Substitutions in a nanobody designed against Acetivibrio cellulolyticus endoglucanase

The target was an endoglucanase from Acetivibrio cellulolyticus, possibly a single domain of it: MQTGFNLSIDTVEGNPGSSVVVPVKLSGISKNGISTADFTVTYDATKLEYISGDAGSIVTNPGVNFGINKESDGKLKVLFLDYTMSTGYISTDGVFANLNFNIKSSAAIGSKAEVSISGTPTFGDSTLTPVVAKVTNGAVNLE

The starting nanobody, numbered sequentially rather than by an antibody scheme, was: QVQLVESGGGLVQPGRSLRLSCAASGYTDKLYYAAWYRQAPGKQRELVASILLSDIIHYADSVKGRFTISRDNGKNTVYLQMNSLKPEDTAVYYCNVGVRGYWGQGTQVTVSS

This is the structural model for those sequences.
């Protein structure tokens, strides 16, 4: 346990043919905060179409510090960097990003679309010290 | 092993231009993040310009309209075009790439008559 620092993707429910928001959350942030984040999200592109992603409420100065790029169907690069390198760190647990998807109308009811962290996420605190995250993956359960 | 080499600094008169380059060798990812910082003697290092992902670009107010950051992912190179240089732009300029804080050794820019 990295003393309780967690990167988690929620599991949510949704209907084929509708849209859904999948929150990505940080918890267990120490008093030194989070100044950098770099990770990749993969999602089941056979069931989900990515629309957009928004910075969550805990993200500081999101117009400058935060970005999500769709690298390909099923692959998103997520980045946060406090450009001040000191005082703009994230200090509060909560929603880091909201991922907006359409659920394809062809997706089977009763199945699930996984939304997962690919590889090892990279985080750093306000002292530029690496912070190891425990990862919990998420999904969209189709109902 | 990642190594950064800044180049393109020098001594120039006010109103002139310089183009800084930062070559990132050993870096195997795309340059998703790149920035230029500067530090004048006795001052803190400050952000000059940054580029995040494909098109999120930020400039310090003091350089907006005069400086342009760019990158060439095919060459793993970051650039800073500095136009209309002023004496207050005098500093050592540092390249920073990657979220893990890879830094170069810096290149001196001196703007004086």
């Amino acid at each position: 346990m990295q003393t309780g620092f967690n990167l988690s993707i929620d599991t949510v429910e949704g209907n084929p043919g509708s849209s859904v928001v999948v929150p990505v959350k940080l918890s267990g942030i120490s008093k030194n905060g989070i100044s950098t984040a770099d990770f990749t999200v993969t999602y089941d592109a056979t069931k989900l179409e990515y629309i957009s992603g928004d910075a969550g409420s805990i993200v500081t100065n999101p117009g400058v510090n935060f970005g999500i790029n769709k690298e390909s169907d099923g692959k998103l690069k997520v980045l946060f960097l406090d450009y001040t390198m000191s005082t703009g760190y994230i200090s509060t647990d909560g929603v880091f990003a909201n991922l907006n998807f359409n659920i394809k109308s062809s997706a089977a009811i009763g199945s699930k679309a996984e939304v997962s962290i690919s590889g090892t996420p990279t985080f750093g605190d306000s002292t530029l010290t690496p912070v190891v995250a425990k990862v919990t993956n998420g999904a969209v359960n189709l109902e | 092993q990642v190594q950064l080499v800044e180049s393109g600094g020098g001594l120039v008169q006010p109103g002139r231009s310089l183009r800084l380059s930062c070559a990132a060798s050993g870096y195997t990812d795309k340059l998703y993040y790149a920035a230029w910082y500067r530090q004048a003697p006795g001052k803190q290092r400050e952000l000059v310009a940054s580029i995040l992902l494909s098109d999120i670009i930020h400039y310090a107010d003091s350089v907006k309209g005069r400086f342009t950051i760019s990158r060439d992912n095919g060459k793993n190179t970051v650039y800073l075009q500095m136009n209309s240089l002023k004496p207050e732009d005098t500093a050592v300029y540092y390249c920073n790439v990657g979220v893990r804080g890879y830094w170069g050794q810096g290149t001196q820019v001196t703007v004086s008559s």

Every gain, loss or lack of change described here was computed rather than measured, as was every structure.

The first candidate carried L52H in CDR2 and was predicted to bind far worse than the starting design. The binder's L52 had rested against target F66 and L79, two hydrophobic side chains that suit a leucine. With histidine there, the nanobody could not be placed reliably on the target, so no new contacts could be read. A polar ring was probably a poor match for this surface.

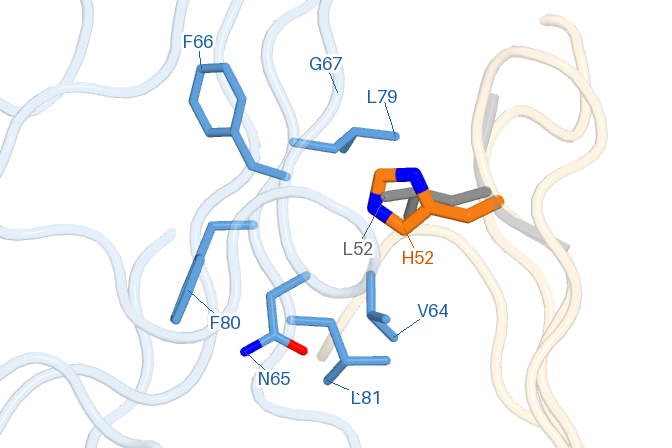
L52H near target F66, L79 and L81, with the old side chain in gray, the new one in orange and target residues in blue. In every panel, a dashed line is a polar contact in that particular model; the text counts only contacts that most of the models share.

L52P, at the same position, was also predicted to bind far worse, and again no dependable complex emerged. Proline lacks the reach that leucine had toward target F66 and L79, and its constrained backbone may have distorted CDR2 as well.

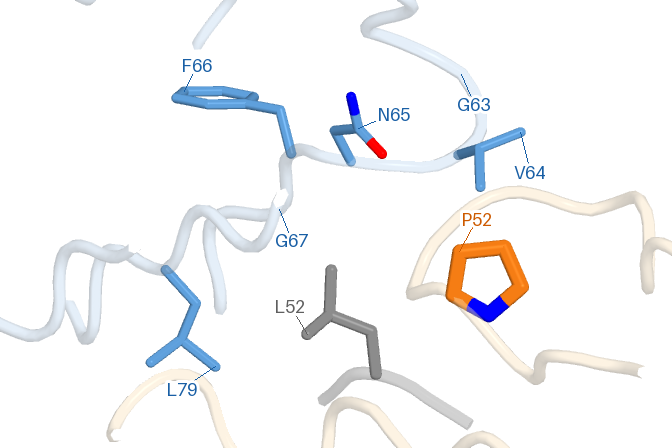
L52P beside target V64, F66, G67 and L79.

The next candidate combined L53M and S54P in CDR2 and was predicted to bind better. Binder L53 had lain against target strand residues G67, I68, N69 and L79. Methionine kept all of these and added K77 and V78, as a longer, more flexible side chain might. Binder position 54 only grazed target N69, whether it held serine or proline. The contacts pointed to methionine as the likelier contributor, but neither substitution was tested alone. Both were carried forward into the parent sequence, the best design so far, on which new candidates were built.

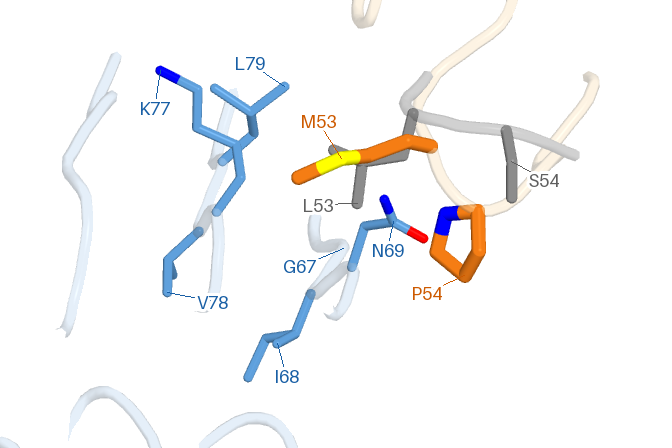
L53M and S54P with target G67, I68, N69, K77, V78 and L79.

With Y32E in CDR1, the nanobody was predicted to bind worse than the parent sequence. Binder Y32 had formed a hydrogen bond to target E71 while lying against E71, K77 and L79. Glutamate kept only the K77 contact and brought its negative charge close to that of E71. Lost packing and charge repulsion probably outweighed any attraction to the lysine, and the tyrosine was retained.

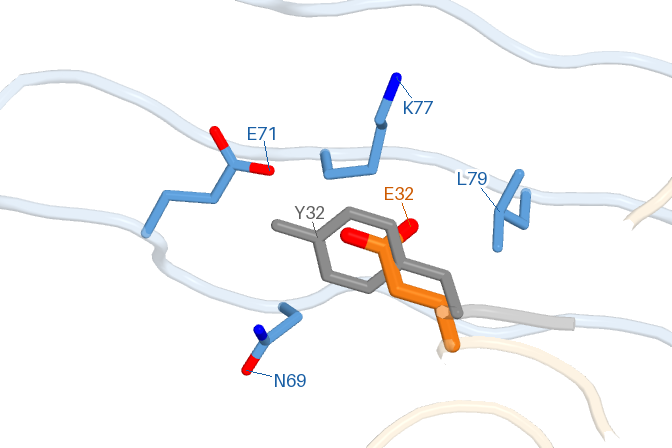
Y32E among target N69, E71, K77 and L79.

L52E gave a candidate that was predicted to bind worse. In the parent sequence, L52 contacted target N65, F66 and L79. The variant docked differently, with its glutamate against target D38, so that two acidic groups sat close together. A charged side chain apparently could not take over the leucine's largely hydrophobic site.

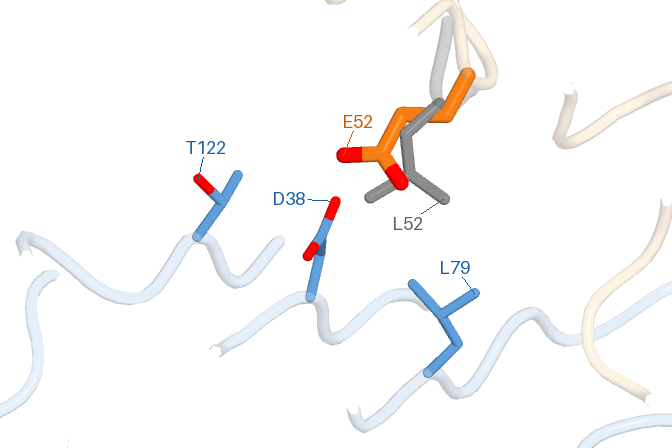
L52E with target D38, L79 and T122, the old binder superimposed on the new pose.

The CDR2 pair L52S and I56L was predicted to bind far worse. Binder L52 had contacted target N65, F66 and L79, and binder I56 had contacted target V64, but the variant's placement was too uncertain to interpret. Losing hydrophobic bulk at position 52 would fit the earlier results there, although a contribution from I56L could not be excluded.

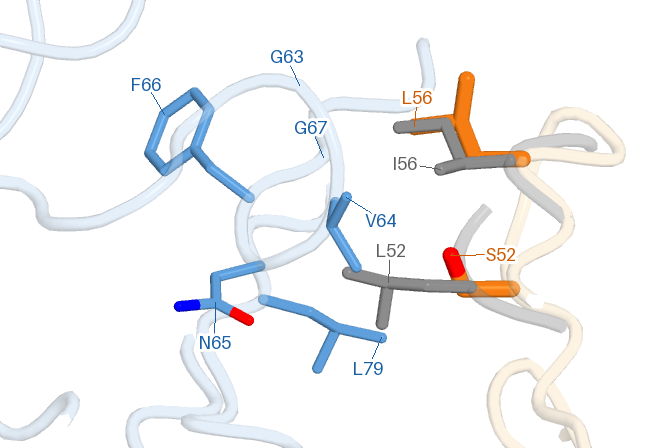
L52S and I56L near target V64, N65, F66 and L79, the variant superimposed on the earlier design's pose.

Y33D, in CDR1, was predicted to bind better. The tyrosine had leaned on target L81, whereas the aspartate only skimmed L81 and Y83. The gains appeared elsewhere: binder A35 and S50 both came against target Y83, and binder R100 formed a salt bridge with target D38. Removing a bulky ring may have let the surrounding surface settle closer, with little sign that the aspartate's charge was itself useful. Y33D joined L53M and S54P in the parent sequence.

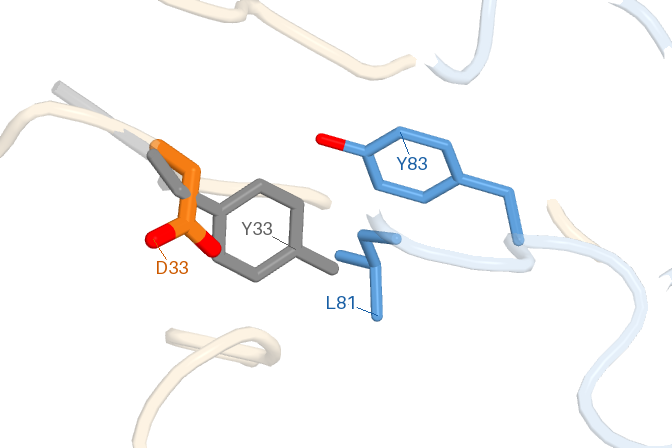
Y33D next to target L81 and Y83.

A candidate with I56N in CDR2 was predicted to bind about as well as the new parent sequence. The isoleucine had made only glancing contact with target G63, V64, F66 and G67. Asparagine formed hydrogen bonds to the backbone of G63 and F66, and binder L52 picked up target G67. Such bonds may merely have replaced bonds to water, which would explain the lack of a net gain. The substitution was not kept.

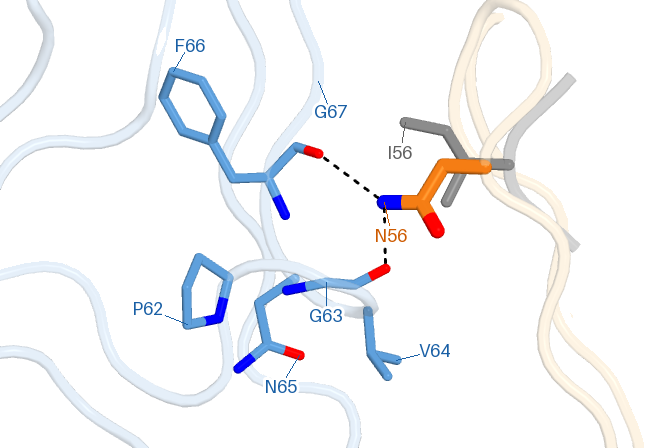
I56N alongside the target segment from P62 to G67.

I51L, also in CDR2, left predicted binding essentially unchanged. Both side chains had only marginal contact with target Y83, so exchanging one aliphatic residue for another altered little at the interface. The parent sequence kept I51.

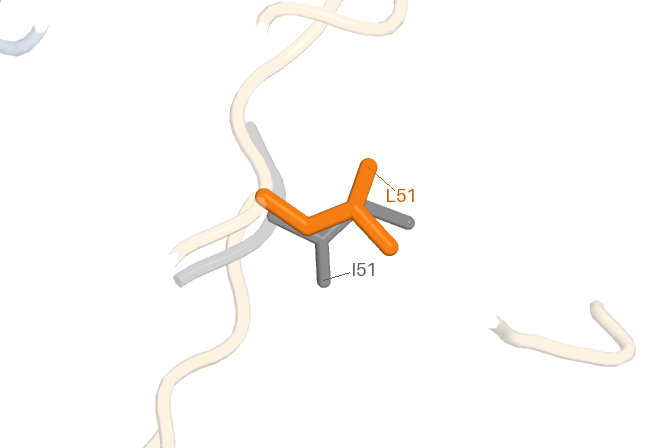
I51L, with no target residue near enough to be drawn.

With S50D in CDR2, the nanobody was predicted to bind far worse. Binder S50 had fitted against target Y83, but aspartate only brushed L81 and Y83. In CDR3, binder V99 lost target L81 and gained T36. A carboxylate is costly to strip of water beside leucine and tyrosine side chains, and it may have disturbed the close fit that serine allowed.

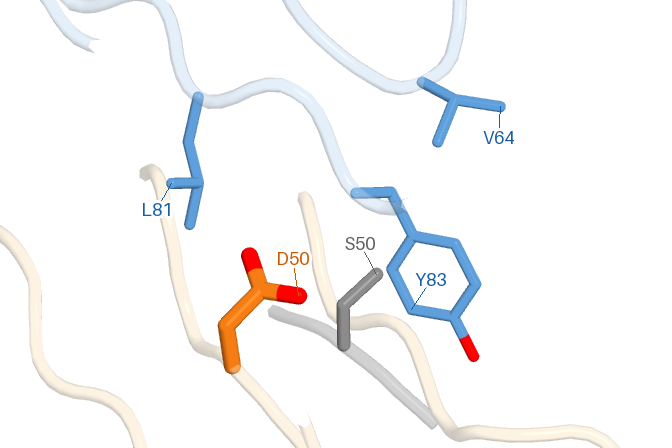
S50D near target V64, L81 and Y83.

S50K put the opposite charge at that position and was predicted to bind worse than the parent sequence. Lysine contacted target V64 as well as Y83 and formed hydrogen bonds to the backbone of V64 and L81, but binder A35 lost its contact with target Y83. Extra contacts at the substituted residue therefore did not ensure a better prediction. Together, the two results suggested that position 50 suited a small, uncharged side chain, and serine stayed.

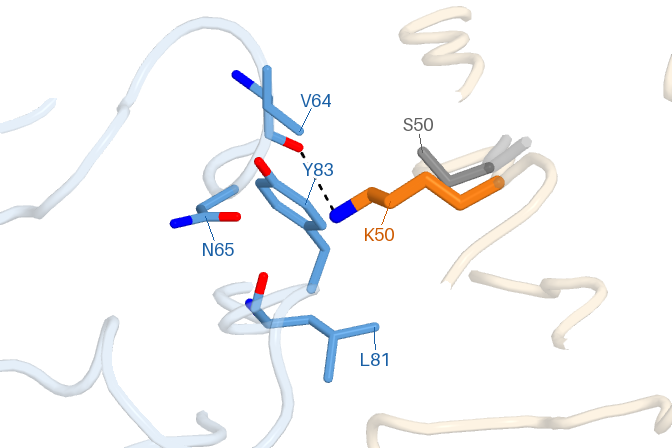
S50K with target V64, N65, L81 and Y83.

Combining L52F in CDR2 with G98Y in CDR3 gave a candidate predicted to bind far worse, with no trustworthy arrangement on the target. Binder L52 had sat against target F66 and L79, while binder G98 had scarcely reached target T36 and L81. Either aromatic ring might have been too bulky, or CDR3 might have needed the flexibility of glycine. The two effects could not be separated.

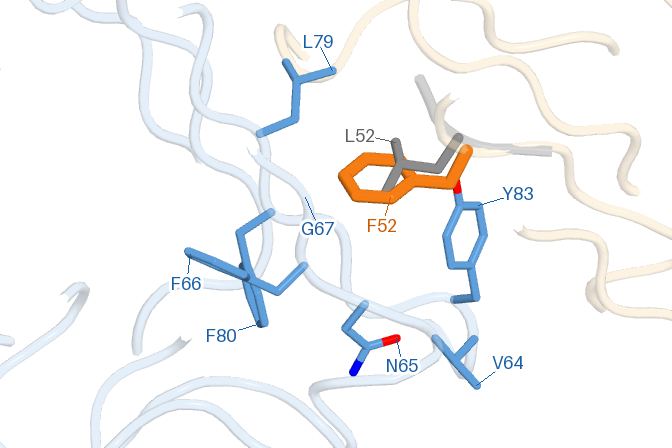
L52F among target V64, F66, L79 and Y83.

I56Q together with G98I was likewise predicted to bind far worse. Glutamine replaced the faint contacts of binder I56 with hydrogen bonds to the backbone of target G63 and F66, and binder D33 gained contact with target L81. Isoleucine at binder position 98 found no stable partner, where glycine had grazed target T36 and L81. These contacts did not explain the drop. Because I56N had made the same hydrogen bonds without penalty, suspicion fell on the loss of G98, though that substitution was not isolated.

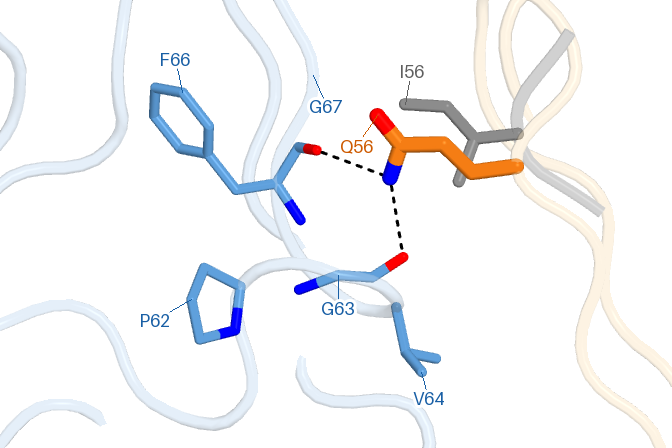
I56Q beside target P62, G63, V64, F66 and G67.

The candidate carrying Y32A and D33S in CDR1 was predicted to bind far worse. Alanine gave up the tyrosine's hydrogen bond to target E71 and its packing against E71, K77 and L79, leaving only a trace of contact with L79. Serine at binder position 33, like aspartate, hardly engaged target L81 and Y83. Elsewhere, binder K30 lost its salt bridge to target E71, and binder P54 and V99 lost contact with target N69 and L79, respectively. Given the Y32E result, removal of the tyrosine was the likelier cause, but D33S may have contributed.

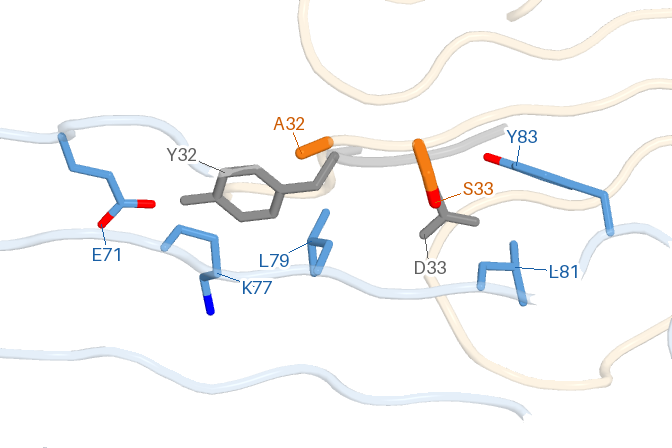
Y32A and D33S with target E71, K77, L79, L81 and Y83.

R100L in CDR3 was predicted to bind better. Binder R100 had formed a salt bridge with target D38 but also lay near the positive charge of target K77. Leucine instead nestled against target T36, M85 and L128, while binder L52 gained target L81 and binder V99 gained target T36. The salt bridge had probably been partly offset by the neighboring repulsion, making nonpolar packing the better trade. R100L was added to the parent sequence.

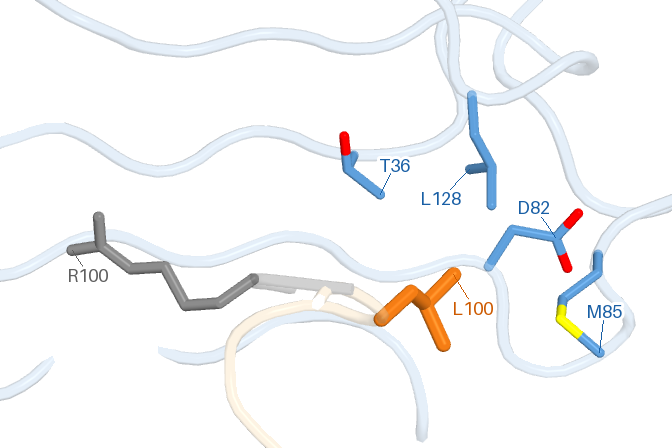
R100L with target T36, D82, M85 and L128, the old binder superimposed on the new pose.

L52I was predicted to bind about the same as that parent sequence. Isoleucine preserved the leucine's contacts with target F66 and L79 and exchanged L81 for G67. The site thus appeared to tolerate different branching as long as the side chain stayed aliphatic and similar in size. Leucine was retained.

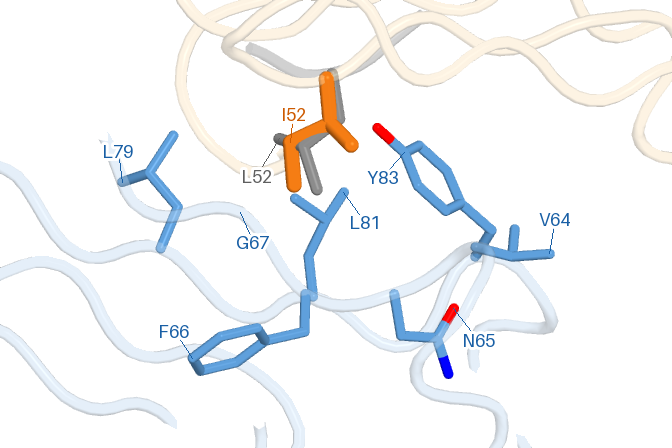
L52I among target F66, G67, L79 and L81.

The best design overall carried Y33D, L53M, S54P and R100L. It was predicted to bind far better than the starting nanobody, and its interface was modelled with confidence.

Its sequence was: QVQLVESGGGLVQPGRSLRLSCAASGYTDKLYDAAWYRQAPGKQRELVASILMPDIIHYADSVKGRFTISRDNGKNTVYLQMNSLKPEDTAVYYCNVGVLGYWGQGTQVTVSS

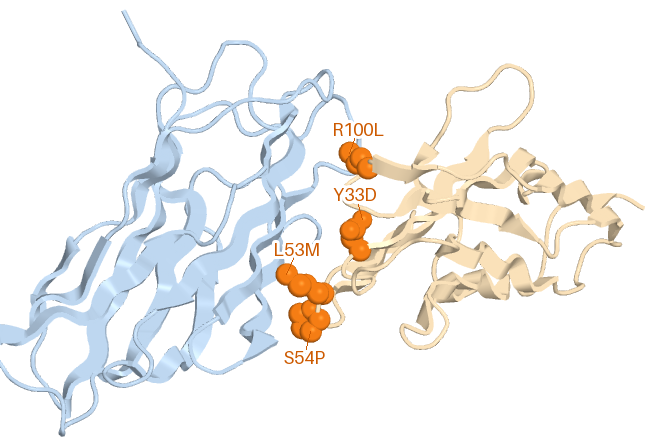
The whole final complex, with the target in pale blue, the binder in pale orange and the side chains changed by Y33D, L53M, S54P and R100L as orange spheres.

Overall, the predictions favored a binder that covered target F66, L79, L81, Y83 and M85 with well-fitted, mostly nonpolar side chains. On the binder, they favored leucine or isoleucine at position 52, against target F66 and L79, and tyrosine at 32, able both to hydrogen-bond to target E71 and to lie against K77 and L79. Methionine at 53, introduced with proline at 54, spanned the target strands at G67 to N69 and K77 to L79. Leucine at 100, against target T36, M85 and L128, was preferred to a salt-bridging arginine.

Near target L81 and Y83, the predictions favored compact binder residues, with aspartate over tyrosine at 33 and serine over either charged replacement at 50. Several binder positions that were never varied completed the modelled interface: A35 and L47 against target Y83, Y37 hydrogen-bonded to that residue's backbone, Y37 and W103 against target M85, H58 against target V64, and V99 against target T36, D38 and L81.

The predictions disfavored histidine, glutamate or proline at binder position 52, charge of either sign at 50, and an acidic residue at 32 beside target E71. Bulky replacements for binder G98 also looked risky, although they were seen only in pairs of substitutions. Adding hydrogen bonds from position 56 to the target backbone brought no predicted benefit.